User: The target is a 5'-3' exonuclease from Dictyobacter: MPPLVIVDGHNLLFRAAFGFPTPIKSRSGQDRTATFGFFAIARKAAMGIGEAEWVVFFDGAQGTATRLAEDATYKAQRVLKDPTIFDAMPDIKAGLDLLQIRWLELPTTEADDLISTLVGVEAEQGRQIYIMSMDKDFYQLVNPTTVILNTARKREQWIISHEDILAQYGVLPAQWCDFRALTGDPSDNIQGITGIGPRTAARLLADGMMLEELVDSGRLSGTIEKKVIAGWEKVLQNRHLLRMRLITDAQLANLTTGKITNWLPAQTILSQLNLWE

The starting minibinder has 92 residues: MFEDLKEIFSNPKALKIVILQIAKLAKQGLLGDFKLVKQEVEDDDEDDTGSDYTYTYENGNEKIVFKLKDTKITLTAYEDGKEVAKVEVSLG

Predicted starting complex, target first:
């Protein structure tokens, strides 16, 4: 079986939409930055890692809409009803279909749960897996046969293995949600425990420690202990939000084909779709 | 204000989408009467992450700065030269 690349499709879309300082325009001057960038970035990654099968997952609109409706005011709901950030999606899907690249979008399901499920299924068969995303939440899925592919980094740093995560953060992939739940991440708007940064969290979680054992471990004392106990429900809520789920869906069962994917140049794809004129 | 958006949204993923939608409108120059007055492209070859860049928009005494750096988008609003709001979202 060739390696499998699983693409976080909306993450790649956002990278394509914002990663180019100068808009990429068709010959008639239409803005094609997101569509062109999606395929150009994927092709560059494919050229760098060699022969692989590729599949793409997108977030379901109703999954996102449900979460937004719980939190949004009327004005915010109107802005989010038809977000133009996704205008390129039909063109991207048409390009994926043109290349016979399998993709899946289930109306009520987020892509991260689909990715988590496919990783589980394919990892049981010992398959080499690349998760293509800049989203560090996927660190929780890393294992001996599964790595992160982040081509927004330097070429020699594209691959993020369990060893890389341990070296940089002092925790194992299995501890990632516990680590993030404690530290939070202001750039992802996750609030952790005040005064617990990455170094403190790594020390508390050393030697494979998990939140379930932490409170009675003897590792908490003084001010840190008071803060952890006071914020405990928030930490558990953070971890619950961060954990990716396994889902059951018949469409996942036959998604992979074992065929090596061939990414054409982005201009070629857009030309064949009548988007380059 | 951008800070009001943080208070309204408790779901981090939902807030990310809202911020990215606002960032797209800013990049397209579609934030009311604001006009693009400056574009700076900075190439940080050491991290091979592509070009960092900054767009500056103005409307009278108001200024909005859109910045992409290290796959992170920052939108900063100023009034009379003073920062009045700042939001940040990672593309990852």
């Amino acid at each position: 079986m060739p390696p499998l690349v699983i693409v976080d499709g909306h993450n790649l879309l956002f990278r394509a939409a914002f990663g180019f300082p100068t808009p990429i325009k068709s010959r008639s001057g239409q803005d094609r930055t997101a569509t062109f960038g999606f395929f150009a970035i994927a092709r560059k990654a494919a050229m760098g890692i060699g022969e692989a099968e590729w599949v793409v997952f997108f977030d379901g609109a109703q999954g996102t809409a449900t979460r937004l409706a719980e939190d949004a005011t009327y004005k915010a709901q109107r802005v989010l009803k038809d977000p133009t950030i996704f205008d390129a999606m039909p063109d991207i899907k048409a390009g994926l279909d043109l290349l016979q690249i399998r993709w899946l979008e289930l109306p009520t399901t987020e892509a991260d749960d689909l990715i988590s499920t496919l990783v589980g299924v394919e990892a049981e068969q010992g398959r080499q897996i690349y998760i293509m995303s800049m989203d560090k939440d996927f660190y929780q899925l890393v294992n001996p046969t599964t790595v992160i592919l982040n081509t927004a980094r330097k070429r020699e740093q594209w691959i993020i293995s369990h060893e890389d995560i341990l070296a940089q953060y002092g925790v194992l992939p299995a501890q990632w949600c516990d680590f993030r739940a404690l530290t939070g991440d202001p750039s992802d708007n996750i609030q952790g425990i005040t005064g617990i940064g990455p170094r403190t969290a790594a020390r508390l979680l050393a030697d494979g420690m998990m939140l379930e054992e932490l409170v009675d471990s003897g590792r908490l004392s003084g001010t840190i202990e008071k803060k952890v106990i006071a914020g405990w429900e928030k930490v558990l809520q953070n971890r619950h939000l961060l954990r990716m789920r396994l889902i059951t869906d018949a469409q996942l069962a036959n998604l992979t084909t074992g065929k090596i994917t061939n990414w054409l140049p982005a201009q070629t794809i857009l030309s064949q779709l009548n988007l380059w004129e | 204000m951008f800070e009001d958006l943080k208070e309204i949204f408790s779901n981090p993923k939902a807030l990310k989408i809202v911020i990215l939608q606002i960032a797209k409108l800013a990049k397209q120059g579609l934030l009311g009467d604001f006009k693009l007055v400056k574009q700076e492209v900075e190439d940080d070859d050491e991290d091979d992450t592509g070009s960092d860049y900054t767009y500056t928009y103005e409307n009278g005494n108001e200024k909005i700065v859109f910045k992409l750096k290290d796959t992170k988008i920052t939108l900063t609003a100023y009034e009379d030269g003073k920062e009045v709001a700042k939001v940040e979202v990672s593309l990852g």

Where does it sit?

Advisor: Its second helix lies against target F14, F18 and the stretch from P83 to F86. Its strands meet target F18 and P21, and its first helix reaches target L68 and A72. All structures and outcomes here are computed predictions, not measurements.

User: What does V18W do in the binder's second helix?

Advisor: It ranks far worse than the start. V18 rests against target L80, whereas the tryptophan design has no reliable placement. The large indole may not fit where a compact valine does.

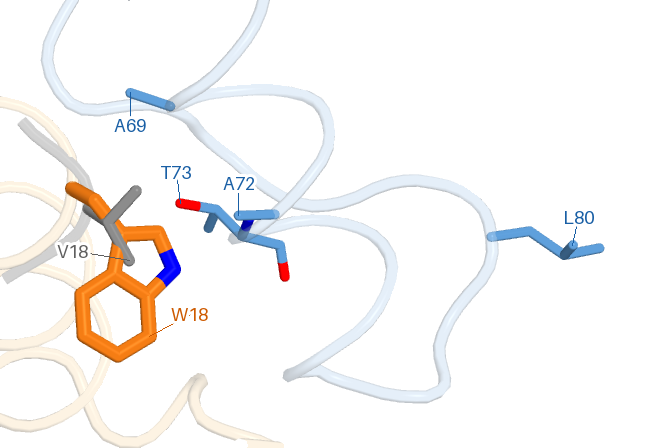
V18W near target A69, A72, T73 and L80, with the old side chain gray, the new one orange and target residues blue. The close-ups each come from a single predicted structure, whose polar contacts are dashed; the text follows the consensus of the predictions, so the two can differ.

User: And L91G, near the binder's C terminus?

Advisor: Predicted binding is greatly reduced. L91 contacts target F18 and M134, and its backbone hydrogen-bonds to target N11. With glycine, the binding mode is uncertain, plausibly because a hydrophobic anchor is gone and the tail is looser.

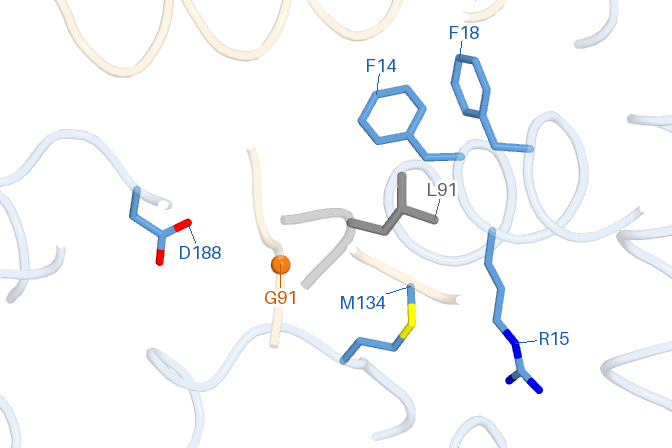
L91G beside target F14, F18 and M134.

User: What about L20K with Y53R?

Advisor: The calculation strongly disfavors the pair and finds no convincing complex. Helical L20 touches target F14 and F18, while Y53, on the second strand, meets target P21 and hydrogen-bonds to the F18 backbone. Positive charges probably suit this nonpolar patch poorly, though neither substitution can be blamed alone.

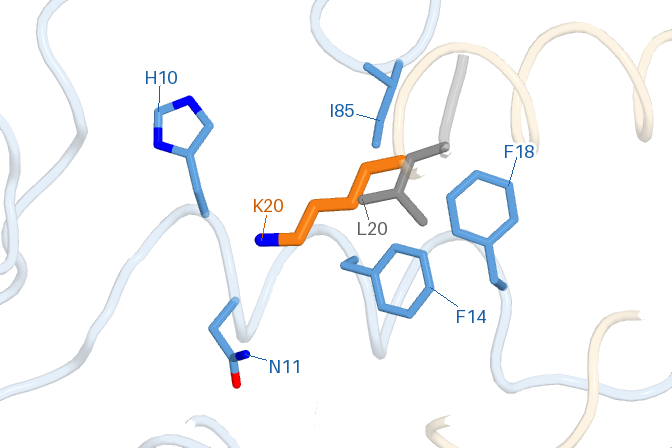
L20K with target F14, F18 and I85.

User: How does G92P fare at the binder's tip?

Advisor: It is predicted to bind far worse. G92 only grazes target N11 and M134 through K136, so lost contacts hardly explain why the proline design cannot be placed reliably. Proline might constrain the backbone next to binder L91.

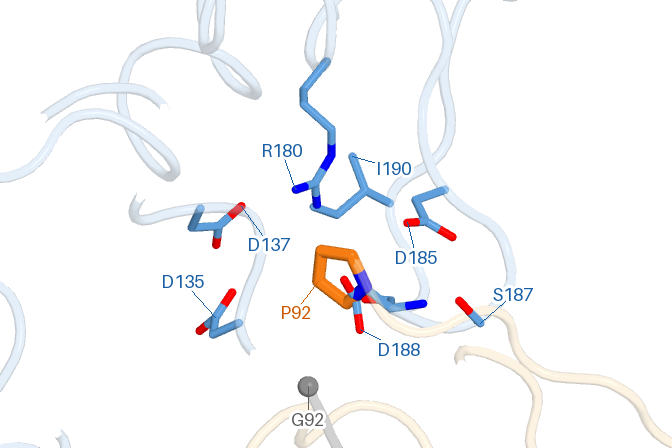
G92P near target D135, S187 and D188.

User: What does D48P do in the loop between the first two strands?

Advisor: It ranks better and becomes the running best. D48 brushes target T151 and R153, and P48 is just as lightly engaged with target G19 and P21. Nearby, binder D47 gains a salt bridge to target R15, and binder E46 a backbone hydrogen bond to target K44. Binder Q21 adds packing against target T84, while binder F9 loses target A76. Proline may help by shaping the loop for its neighbors.

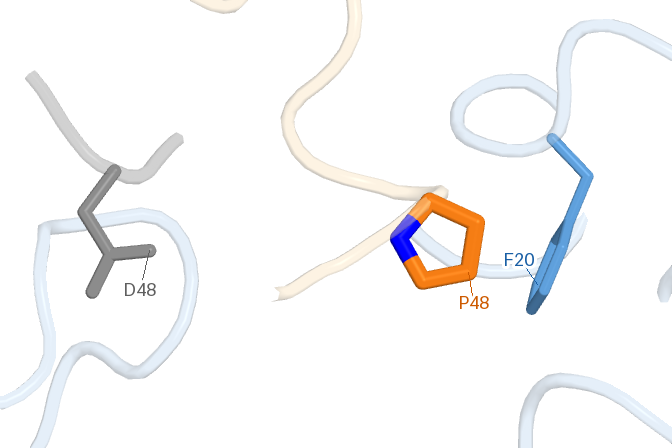
D48P beside target F20.

User: With P48 kept, what about K13V and L68P?

Advisor: Together they rank far worse, with no dependable binding mode. In the running best, helical K13 touches target A65 and forms a salt bridge with target E110. Binder L68, in the third strand, skims target F18 and G19. Losing the charge pair, breaking the strand with proline, or both could be responsible.

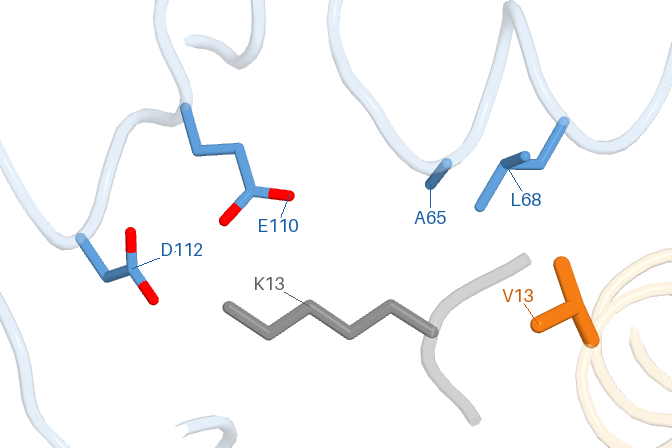
K13V among target A65, L68, E110 and D112.

User: And F2Q with L91A?

Advisor: This pair is expected to reduce affinity sharply, and its placement is uncertain. F2, in the first helix, has no consistent target contact, whereas L91 lies on target F18 and M134. The result echoes L91G and suggests that leucine's bulk matters, but F2Q could also disturb the binder's fold.

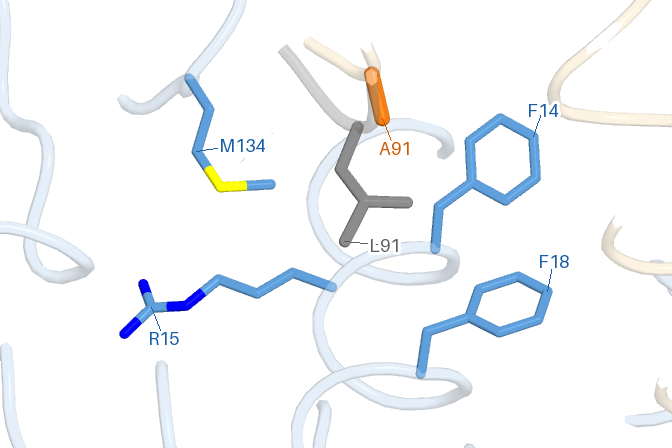
L91A with target F14, F18 and M134.

User: What happens with Q21F in the second helix?

Advisor: The design is heavily disfavored by the calculation. Q21 nestles against target P83 and T84, hydrogen-bonding to T84 and to the backbones of T84 and I85. Phenylalanine's side chain cannot make those bonds, which may be why no clear complex emerges.

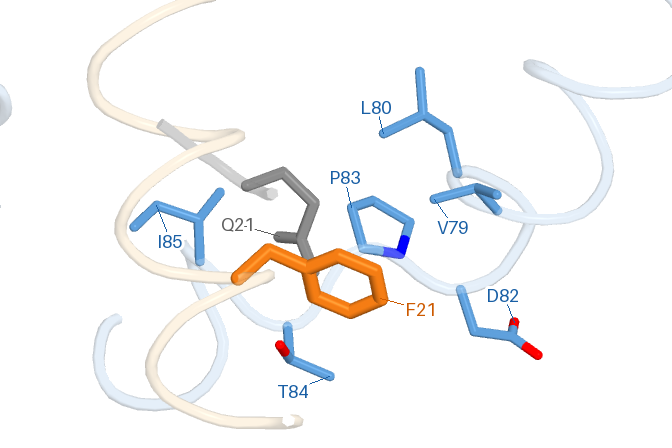
Q21F near target P83, T84 and I85.

User: And K24Y, a turn further along?

Advisor: Predicted binding is greatly improved, so Y24 joins P48 in the running best. K24 contacts target F18, T84 and I85 and hydrogen-bonds to the T84 backbone. Tyrosine gives up that bond, keeps the packing and adds target A17 and P83, suggesting that a broad ring covers this largely nonpolar surface better. Elsewhere, binder K16 gains a salt bridge to target D188, and binder P12 and K13 gain packing against target L241 and E110, respectively.

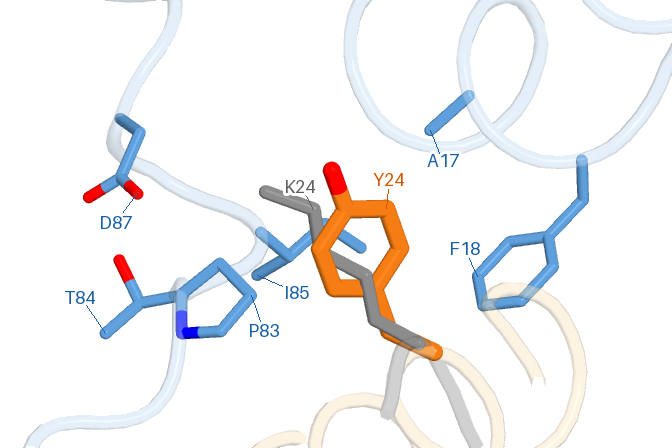
K24Y among target A17, F18, P83, T84 and I85.

User: How does Q21I do on that background?

Advisor: It ranks far worse and yields no trustworthy placement. Here Q21 touches target T73 and T84 and hydrogen-bonds to the target backbone at P83 and I85. Both aromatic and aliphatic replacements fare poorly, which points to a need for the polar amide.

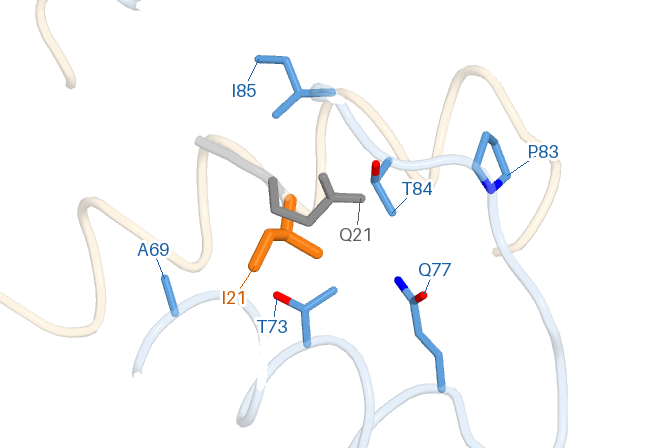
Q21I with target T73, P83, T84 and I85.

User: What about E7F in the first helix?

Advisor: Predicted binding is essentially unchanged, and E7 stays. Either side chain leans on target L68. In the variant, binder D4 loses its salt bridge to target K75, and binder I8 loses target L68 and A72, perhaps offsetting anything the ring offers.

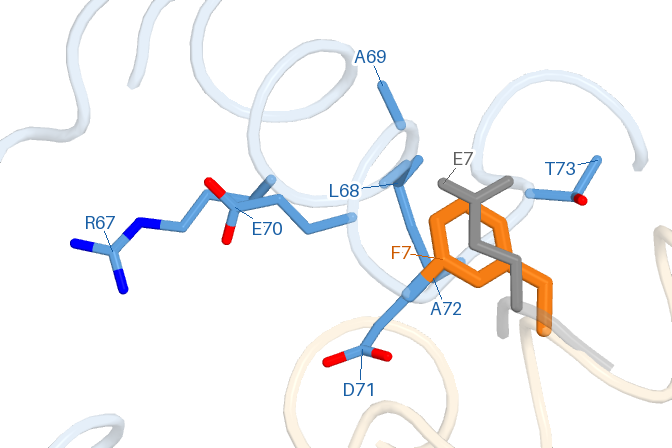
E7F beside target L68, D71 and A72.

User: And Y24I together with L30P?

Advisor: That design is predicted to bind far worse, with no well-defined position on the target. Y24 spans target A17, F18 and P83 through I85, and binder loop residue L30 also meets P83. Isoleucine may cover less of this surface and proline may distort the loop, but their effects are not separated.

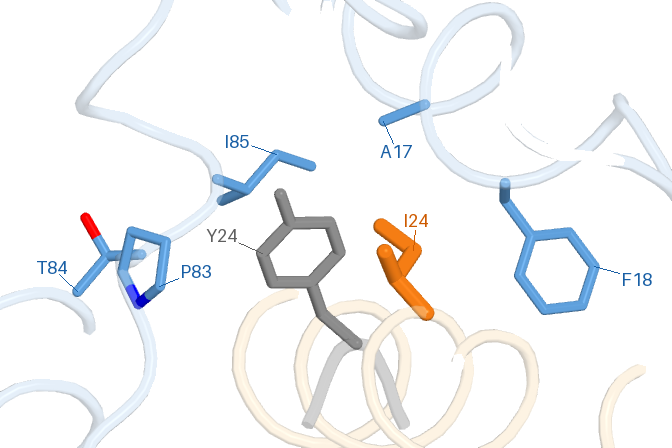
Y24I near target A17, F18, P83 and I85.

User: What do G50L and L68K do together?

Advisor: The calculation favors them, and both enter the running best. In the binder's loop, G50 scarcely reaches target G19, whereas L50 settles against target A152. Binder position 68 only skims target F18 and G19, before and after. Binder D47, T49 and Y53 gain packing against target K44, G19 and F20, respectively, while binder K13 loses its packing against target E110. A better-seated loop is a plausible reason, though neither substitution can take sole credit.

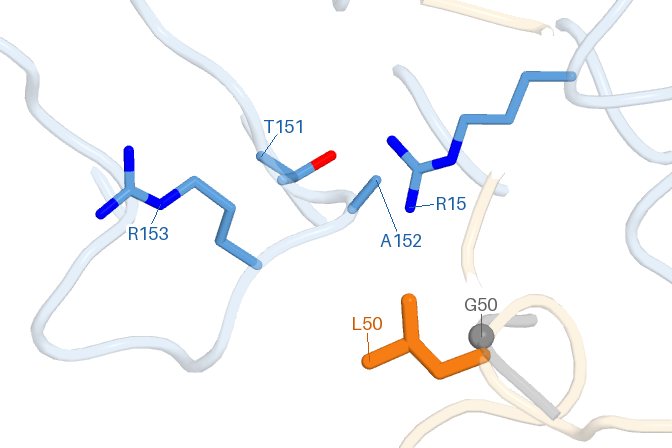
G50L with target R15, T151, A152 and R153.

User: How does Y24V fare?

Advisor: It ranks worse, so Y24 stays. Valine keeps target F18, P83 and I85 but loses T84. Binder Q28 picks up target P83, yet binder P12 loses target N189 and L241, and the salt bridge from binder K16 to target D188 disappears. A short, branched side chain seems to seat the helix less well than the ring.

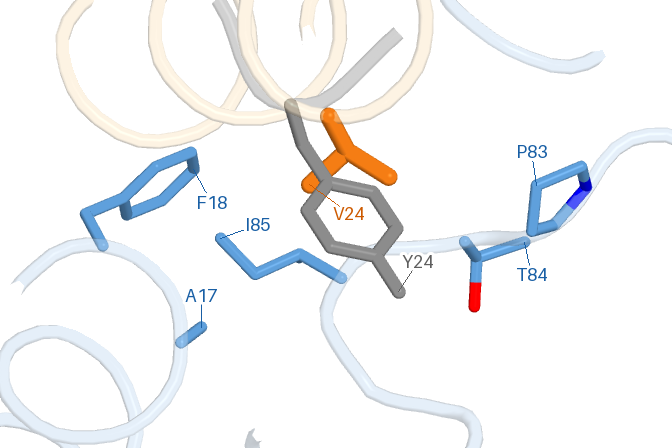
Y24V among target F18, P83, T84 and I85.

User: What about L20I?

Advisor: It ranks about level with the running best, which keeps L20. Both isomers contact target F14 and F18, so this patch appears to accept either hydrophobic shape. A new backbone hydrogen bond from binder G92 to target K136 brings no evident advantage.

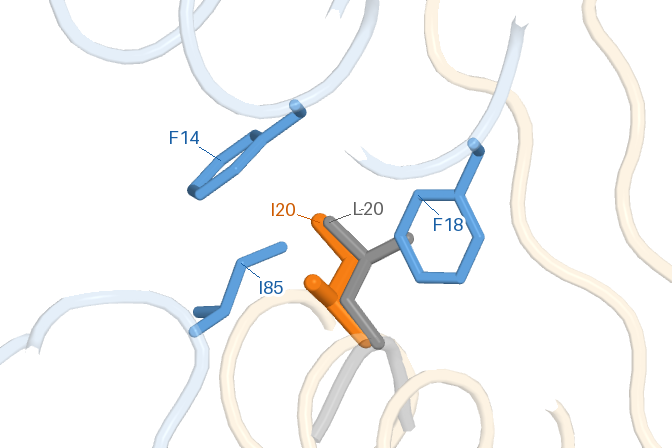
L20I beside target F14, F18 and I85.

User: And L25V, in the same helix?

Advisor: Expected affinity is about the same, and L25 is retained. Leucine lies against target D82 and P83, while the shorter valine merely brushes P83. That packing apparently contributes little.

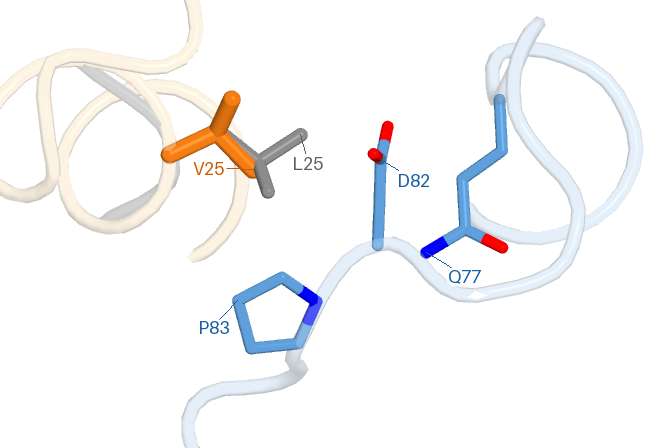
L25V near target Q77, D82 and P83.

User: Which design ranks best overall?

Advisor: The one carrying K24Y, D48P, G50L and L68K. It ranks far better than the start and has a confidently predicted interface.

Its sequence is: MFEDLKEIFSNPKALKIVILQIAYLAKQGLLGDFKLVKQEVEDDDEDPTLSDYTYTYENGNEKIVFKKKDTKITLTAYEDGKEVAKVEVSLG

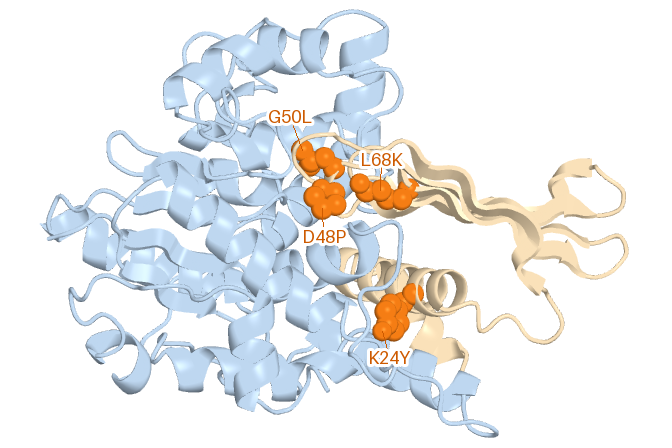
The final complex, with the target pale blue, the binder pale orange and the side chains from K24Y, D48P, G50L and L68K as orange spheres.

User: What does this target want from a binder?

Advisor: The predictions favor hydrophobic cover for target F14, F18 and M134, supplied by leucine or isoleucine at binder position 20 and leucine at 91. Along target P83 to I85, they favor glutamine at binder position 21 for backbone hydrogen bonds, and tyrosine over lysine or valine at 24 for broad packing.

They also favor proline at binder position 48, and L50 with K68 as a pair. In that setting, binder D47 forms salt bridges with target R15 and K44. The best design keeps binder K13 near target D59 and E110, and binder Y53 against target F20 and P21, although no substitution isolates either contribution.

The predictions argue against tryptophan at binder position 18, nonpolar replacements at 21, a shortened side chain at 91 and proline at 92. Positive charges at 20 and 53, and prolines at 30 or 68, are suspect too, but only from paired substitutions.